Reshaping a minibinder against RecX

The target is the bacterial regulatory protein RecX: MPETSLRNKALDFLGRREHSVKELRNKISKYSDNSEEVEEVISELIKNNLLSDERYAQALIQQKYQSGYGPNHIEMYLREKGIEHELFNLHSDEFDWVESCKDLAKKKLRSKLLEGKEKEKILRFLSYRGFNYEIIKSALNDLD

The starting design is a 64-residue minibinder: SEEHRLLMKIAARSSRLLRRLEARVPAAIASSSSTEEFIERGERWVSKTSRDLQSARELADRAQ

The two are predicted to dock like this:
């Protein structure tokens, strides 16, 4: 097969989905020994608005929020993807973390009573989903 | 060209996102619980996504 340019490899990744700058850099670095070439491709994609950490973060936060993930999970995921803290605000009033946590707890609990081992299971599950103790406490008090 | 094809794929991705976002803003306005700040952020997201789509299409046209 003819060798695909580094730029076209990057465009192929972006055609599948959005990427963070860090994520795309890491992927295309596998196809070039020249770090300057990699950075030139990344800079061009940013300049042409084909690659954007702000856009990536906004879409990811909405997807994770709608999927029932809490702020600790989302923040950790974004930081691992190299998204700067200044590009997102999880304390915005567009997010109702207590309600989101409560909805998830209801689904997990179904018709069972919130006591004993069942309560322990739900606490671990909600913590794993990235909700902190204050959010979980408020959400579970609302169930009662 | 291969570049043109790849840029059209990016444009298609952006177009699908734009359609989803365009549906969300009217739904948020219709909800009595939505704040003015929430609606403004949604409108900005629609506007940015529209510019992203236009940029990808323009680049694809130049790559033909």
């Amino acid at each position: 097969m003819p060798e695909t340019s580094l730029r076209n490899k990057a465009l192929d990744f972006l055609g599948r989905r959005e990427h963070s700058v860090k994520e795309l850099r890491n992927k295309i670095s596998k196809y070039s020994d020249n770090s300057e070439e990699v950075e030139e491709v990344i800079s061009e994609l940013i300049k042409n608005n084909l690659l954007s950490d702000e856009r990536y973060a906004q879409a990811l936060i909405q997807q994770k929020y709608q999927s029932g993930y809490g702020p600790n999970h989302i923040e950790m995921y974004l930081r691992e993807k190299g998204i700067e803290h200044e590009l997102f605000n999880l304390h915005s009033d567009e997010f109702d973390w207590v309600e989101s946590c409560k909805d998830l707890a209801k689904k997990k609990l179904r018709s069972k009573l919130l006591e004993g081992k069942e309560k322990e299971k739900i606490l671990r599950f909600l913590s794993y989903r990235g909700f902190n103790y204050e959010i979980i406490k408020s959400a579970l008090n609302d169930l009662d | 060209s291969e570049e043109h094809r790849l840029l059209m794929k990016i444009a298609a991705r952006s177009s699908r996102l734009l359609r989803r976002l365009e549906a969300r803003v009217p739904a948020a306005i219709a909800s009595s619980s939505s704040t003015e700040e929430f609606i403004e952020r949604g409108e900005r997201w629609v506007s940015k996504t529209s510019r992203d789509l236009q940029s990808a299409r323009e680049l694809a046209d130049r790559a033909q």

The binder meets RecX with two helices. The first covers a hydrophobic patch of target Leu11, Leu14 and Leu50, bordered by the charged Arg7, Asp12 and Glu18. The second runs from target Asp93 and Glu94 past Arg55 to Asn48. All structures and outcomes here are computed rather than measured. Each variant is compared with the incumbent, the best design so far, and replacements always refer to binder residues.

The first variant combines Arg13 to Trp with Thr35 to Arg. Arg13 forms a salt bridge with target Glu18, rests against Arg17 and hydrogen-bonds to the Leu14 backbone, while loop residue Thr35 grazes target Asp93. Where does this variant stand relative to the starting design? Far behind in predicted binding, with no reliable pose. Losing arginine's polar contacts is a plausible cause, though the two replacements cannot be separated.

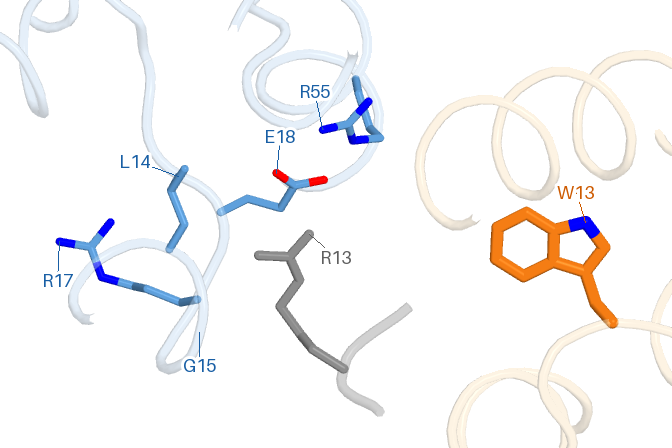
Arg13 to Trp, overlaid on the starting pose, with the old side chain gray, the new one orange and target Leu14, Arg17 and Glu18 blue. In every panel, a dashed line is a polar contact in that particular model; some don't hold up in repeat predictions, and the text doesn't count them.

Leu6, in the first helix, lies against target Asn8, Leu11 and Asp12. Does the Leu6 to Met variant bind more tightly than the incumbent? No, it is predicted to bind much less tightly. Methionine keeps the same neighbors, although binder Arg24 loses its hydrogen bond to target Gln62. The more flexible chain may fit less snugly.

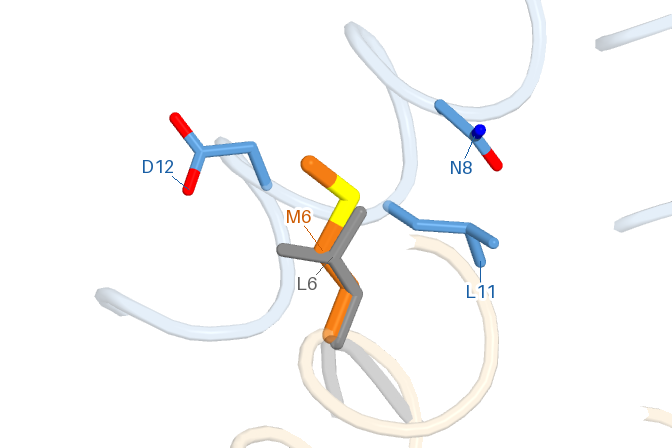
Leu6 to Met beside target Asn8, Leu11 and Asp12.

Leu6 to Arg puts a positive charge in that same spot, next to target Leu11 and Asp12. Should it be avoided? Yes, predicted binding drops. The arginine gains a salt bridge to Asp12 and a hydrogen bond to the target's Asn8 backbone, but binder Arg13 loses its bridge to Glu18. The new polar contacts apparently cannot make up for leucine's fit.

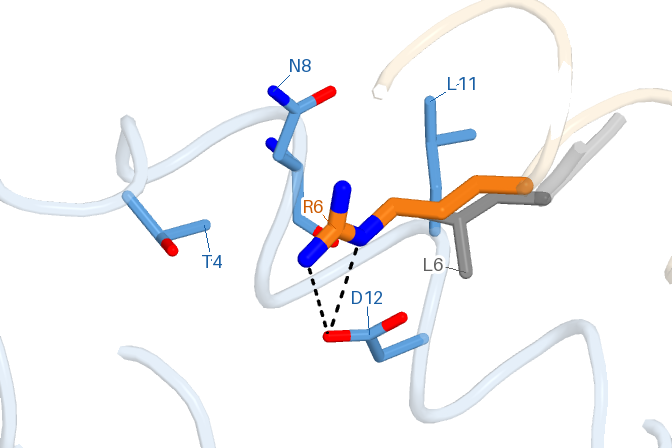
Leu6 to Arg with target Thr4, Asn8, Leu11 and Asp12.

Ser15, in the first helix, has no lasting target contact, while Phe38, in the second, leans on target Glu94. Do Ser15 to Glu and Phe38 to Arg together damage the interface? No, they are expected to benefit binding, and both are carried forward. Arg38 stays against Glu94 and hydrogen-bonds to the target's Asp93 backbone. A positive charge plausibly suits this acidic loop, but neither replacement can be credited alone.

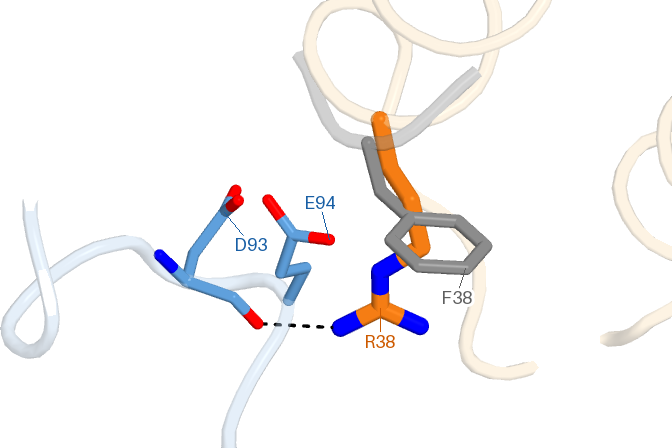
Phe38 to Arg beside target Asp93 and Glu94.

Glu3, early in the first helix, forms a salt bridge with target Arg7. Does the Glu3 to Leu variant bind more tightly or more loosely than the incumbent? More loosely, according to the prediction. Leucine still touches Arg7 but cannot pair with its charge, which probably explains the loss.

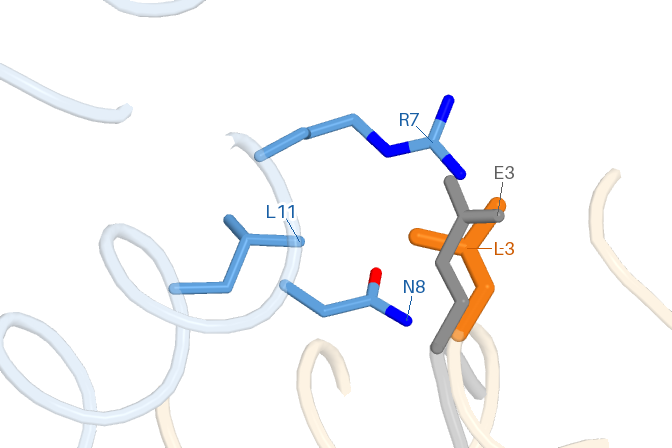
Glu3 to Leu near target Arg7, Asn8 and Leu11.

Trp45, in the second helix, lies across target Glu54, Arg55 and Gln58. Suppose Trp45 to Arg were present: would this be a poorer binder? No, it is predicted to be a better one, and it becomes the incumbent. Arg45 forms a salt bridge with target Glu94, while binder Ile10 reaches target Leu50 and binder Asp52 hydrogen-bonds to target Asn49. This polar surface seems to prefer a complementary charge to an aromatic ring.

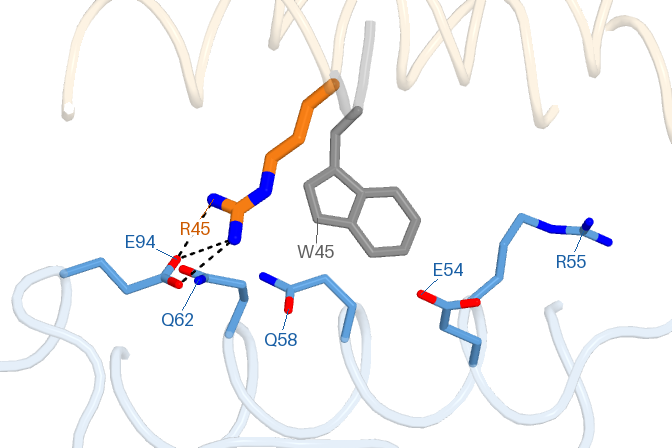
Trp45 to Arg among target Glu54, Arg55, Gln58 and Glu94.

Leu7, in the first helix, nestles against target Leu11 and Leu50. Where does the Leu7 to Trp variant stand relative to the incumbent? Far behind in modelled binding. No dependable pose emerges, so its contacts are unknown, but the indole ring may be too bulky for the space leucine fills.

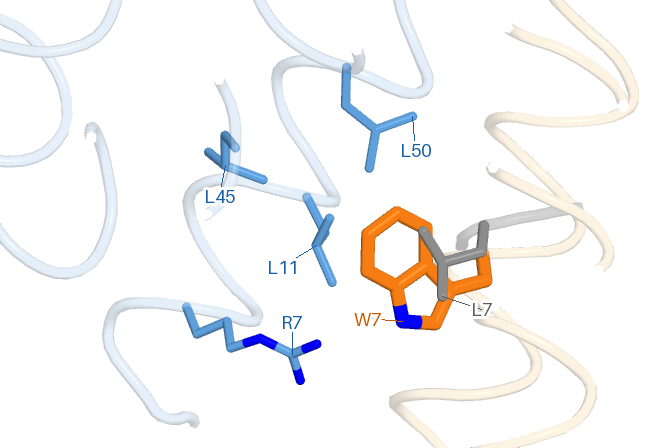
Leu7 to Trp with target Arg7, Leu11, Leu45 and Leu50.

Leu6 to Met comes up again, now in a design carrying Glu15, Arg38 and Arg45, where the leucine still touches target Asn8, Leu11 and Asp12. Does this variant bind more tightly than the incumbent? No, computed binding is again much weaker. Methionine keeps those neighbors, but binder Ile10 loses touch with target Leu11, suggesting that the shape of residue 6 affects nearby packing.

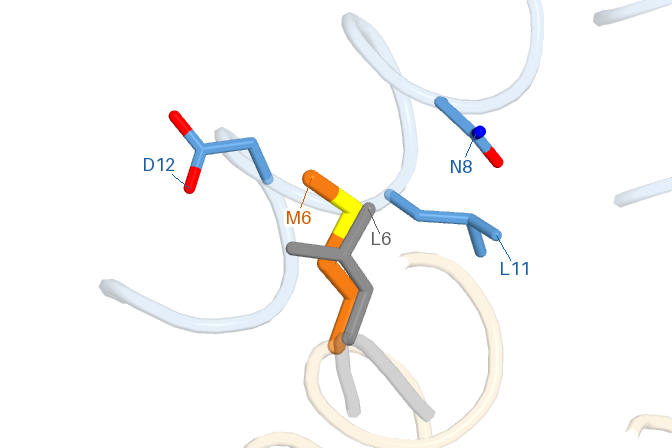
Leu6 to Met against target Asn8, Leu11 and Asp12.

Leu59, late in the second helix, rests on target Asn48 and Leu50. Should Leu59 to Arg be avoided? Yes, predicted binding drops sharply, and the binder can no longer be placed with confidence. A charged group is probably costly to bury against the hydrophobic Leu50.

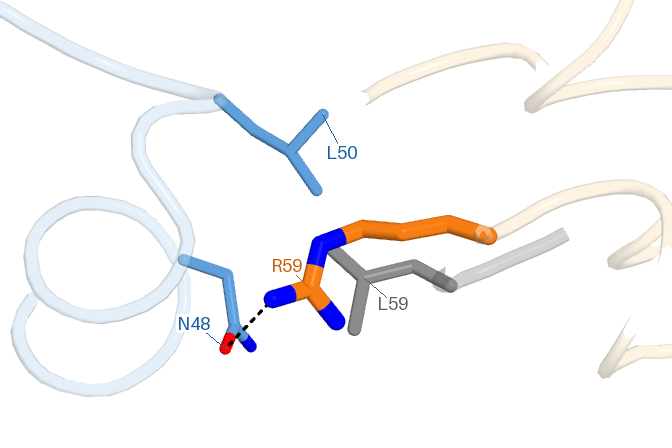
Leu59 to Arg beside target Asn48 and Leu50.

Arg13 holds target Glu18 and the Leu14 backbone, while Arg45 pairs with target Glu94. Do Arg13 to Lys and Arg45 to Pro together damage the interface? Yes, binding is expected to suffer badly. Lysine keeps the Glu18 salt bridge but loses the backbone hydrogen bond. Proline gives up Glu94, only brushes target Gln58 and may distort the helix. Either replacement, or both, could be responsible.

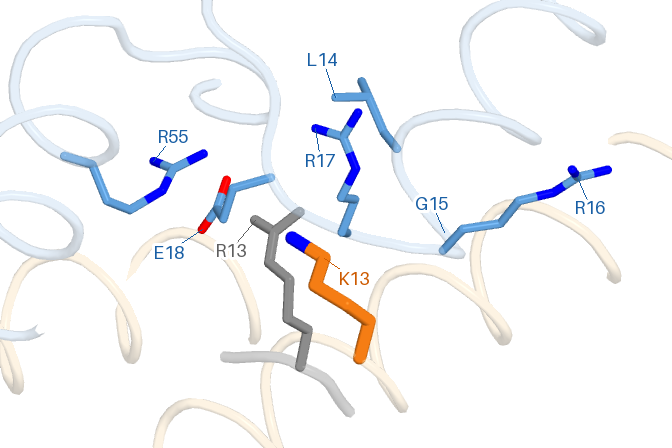
Arg13 to Lys with target Leu14, Gly15, Arg17 and Glu18.

Glu3 to His changes the salt-bridge partner of target Arg7. Does this variant bind more tightly or more loosely than the incumbent? Far more loosely, in the model. Histidine, like leucine, touches Arg7 without offering a negative charge. Both results suggest that the charge matters, though the contacts do not explain why histidine costs more.

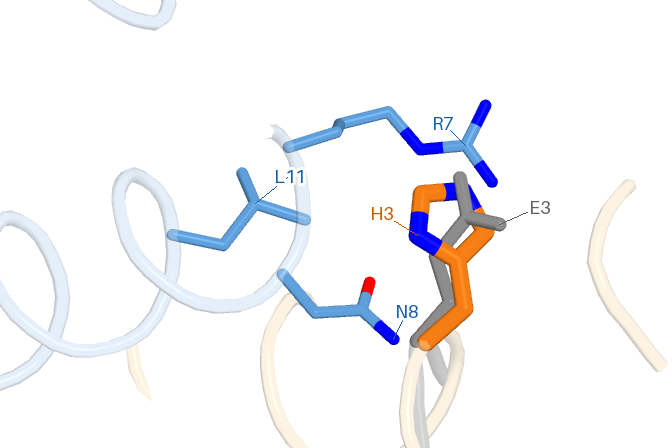
Glu3 to His near target Arg7, Asn8 and Leu11.

Ala56, in the second helix, makes only glancing contact with target Leu50. Suppose Ala56 to Gly were present: would this be a poorer binder? Yes, a much poorer one is predicted. Glycine still skims Leu50, while binder Asp52 loses its hydrogen bond to target Asn49 and binder Arg24 gains one to target Gln62. These shifts explain little, and glycine's tendency to destabilize helices may matter more.

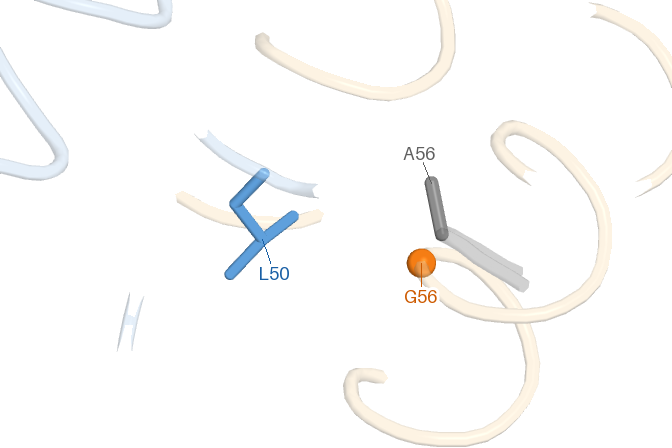
Ala56 to Gly beside target Leu50.

Arg13 to Ile changes just the residue that grips target Glu18 and the Leu14 backbone. Where does this variant stand relative to the incumbent? Behind it in predicted binding. Isoleucine lies against target Gly15 and Arg17 but makes neither the salt bridge nor the hydrogen bond. With no second replacement involved, this is clearer evidence that arginine's polar tip is useful here.

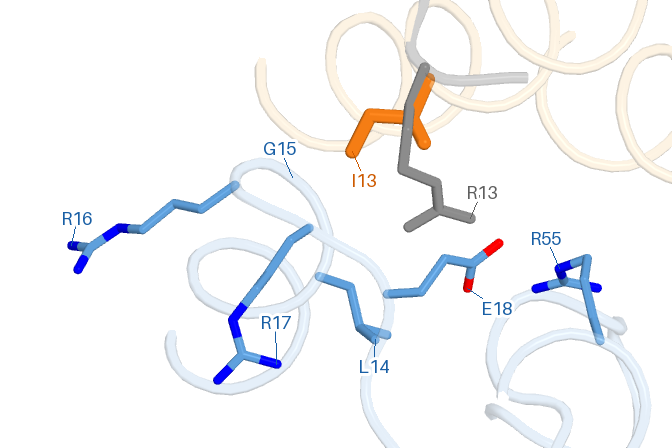
Arg13 to Ile with target Leu14, Gly15, Arg17 and Glu18.

Leu7 to Met alters the side chain lying on target Leu11 and Leu50. Does this variant bind more tightly than the incumbent? No, it is computed to bind much less tightly. Methionine touches both leucines too, so the contacts do not account for the loss. Taken with the tryptophan result, it suggests a need for leucine's compact, branched shape.

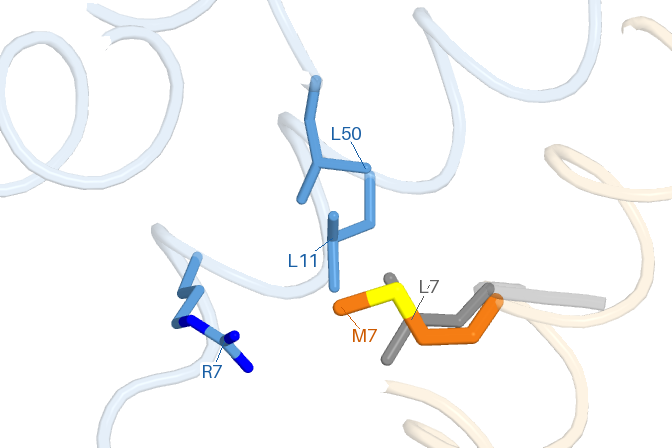
Leu7 to Met near target Arg7, Leu11 and Leu50.

Glu2, at the start of the first helix, only grazes target Thr4 and Asn8, whereas Arg45 bridges to target Glu94. Should the combination of Glu2 to Asp and Arg45 to Ala be avoided? Yes, predicted binding falls steeply. Asp2 just reaches Asn8, and Ala45 makes no lasting target contact. The lost salt bridge is a likely contributor, but its effect is not isolated.

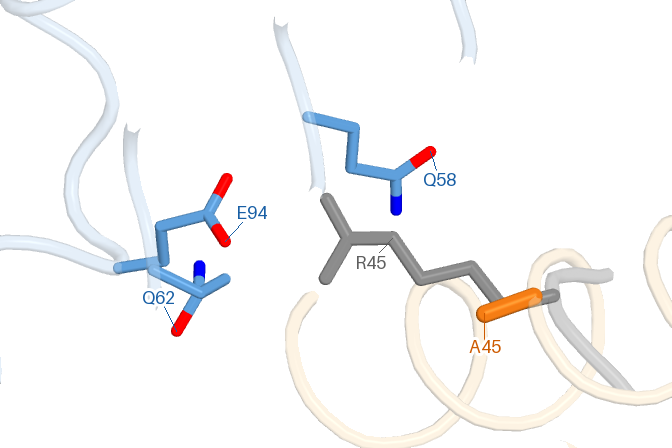
Arg45 to Ala with target Gln58, Gln62 and Glu94.

Leu6 to Ile moves the branch point of the side chain touching target Asn8, Leu11 and Asp12. Does it damage the interface? Yes, binding is expected to suffer. Isoleucine no longer meets Asn8, and binder Leu7 and Ile10 both come away from target Leu11. Even an isomer seems unable to reproduce leucine's fit.

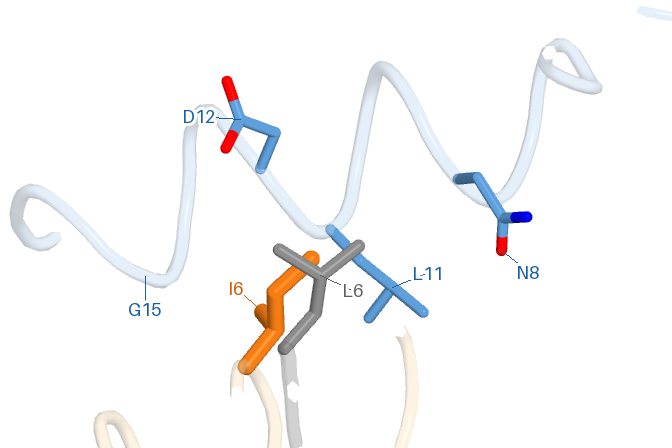
Leu6 to Ile beside target Asn8, Leu11, Asp12 and Gly15.

Ile39 to Gly and Asp52 to Ile both fall in the second helix, where Ile39 has no regular target partner and Asp52 hydrogen-bonds to target Asn49. Does this variant bind more tightly or more loosely than the incumbent? More loosely, by prediction. Ile52 trades the hydrogen bond for contact with target Arg55, binder Leu7 and Ile10 leave target Leu50, and binder Arg45 loses its salt bridge. A less stable helix, the lost polar group or both could be at work.

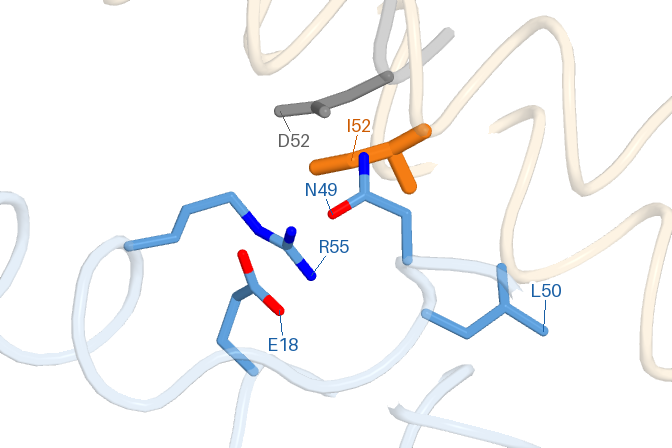
Asp52 to Ile among target Glu18, Asn49, Leu50 and Arg55.

Ser14, in the first helix, makes no consistent contact with the target. Suppose Ser14 to Phe were present: would this be a poorer binder? No, it is modelled as a better one, and it becomes the incumbent. The ring settles against target Leu50 and Arg55, and binder Leu17 also meets Arg55. Covering this surface apparently outweighs the contacts lost, including the Asp52 hydrogen bond and a salt bridge from binder Lys9 to target Asp12.

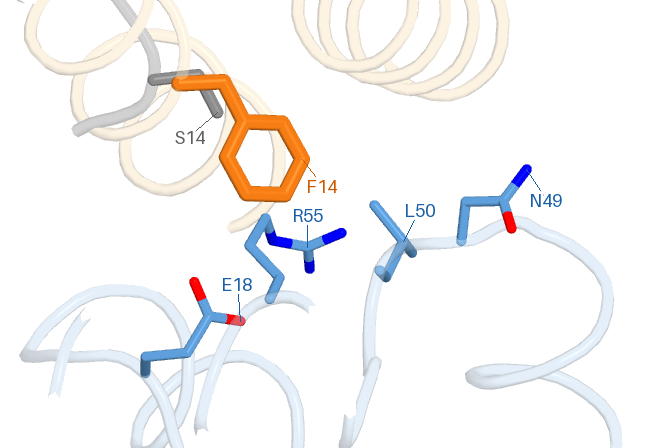
Ser14 to Phe with target Glu18, Asn49, Leu50 and Arg55.

Binder Arg38 now forms a salt bridge with target Asp93 and a hydrogen bond to its backbone. Where does the Arg38 to Pro variant stand relative to the incumbent? About level in predicted binding, so the incumbent stays. Proline hardly reaches Asp93, suggesting that those contacts are dispensable in this design. Its place near the start of the helix may make proline easier to accommodate.

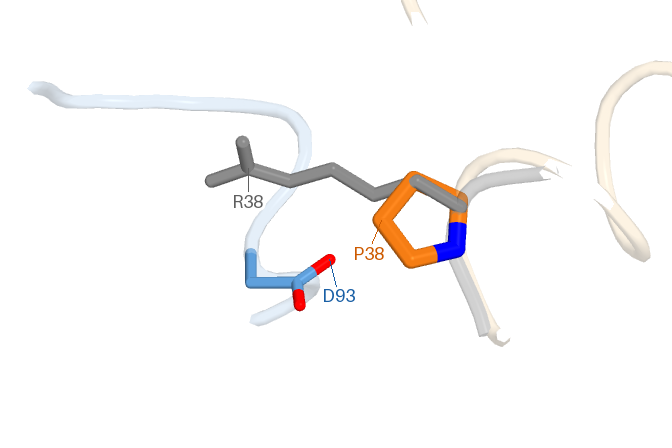
Arg38 to Pro beside target Asp93.

The best design overall carries Ser14 to Phe, Ser15 to Glu, Phe38 to Arg and Trp45 to Arg. Its interface is modelled with confidence, and it is predicted to bind far better than the starting design.

Its sequence is: SEEHRLLMKIAARFERLLRRLEARVPAAIASSSSTEERIERGERRVSKTSRDLQSARELADRAQ

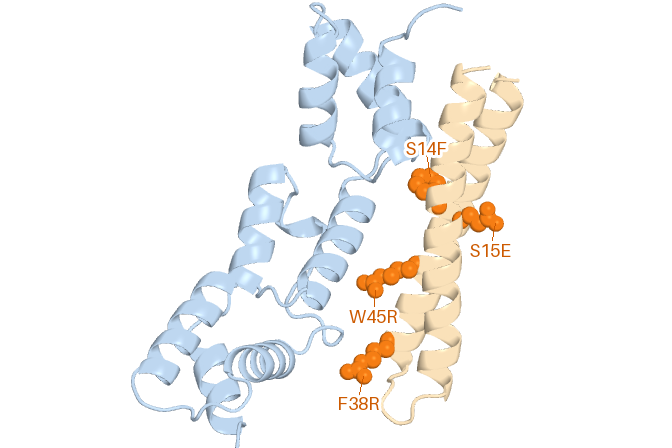
The final complex, with the target pale blue, the binder pale orange and the side chains that differ from the start as orange spheres.

What, then, does RecX want from a binder? The predictions favor a closely fitted hydrophobic center, with binder Leu6, Leu7, Ile10 and Leu59 covering target Leu11, Leu14 and Leu50, and a phenylalanine at position 14 extending that cover toward target Arg55. Around it they favor complementary charges: binder Glu3 for target Arg7, Arg13 for target Glu18 and the Leu14 backbone, and Arg45 for target Glu94. Binder Arg41 and Asp52 also form salt bridges in the final model, though neither is tested alone, while position 38 appears more forgiving.

The predictions argue against swapping the leucines at 6 and 7 even for similar hydrophobic residues, putting arginine at 6 or 59, and removing the charges at 3, 13 or 45. They also favor keeping glycine, and probably proline, out of the body of the second helix, even where a side chain scarcely meets the target.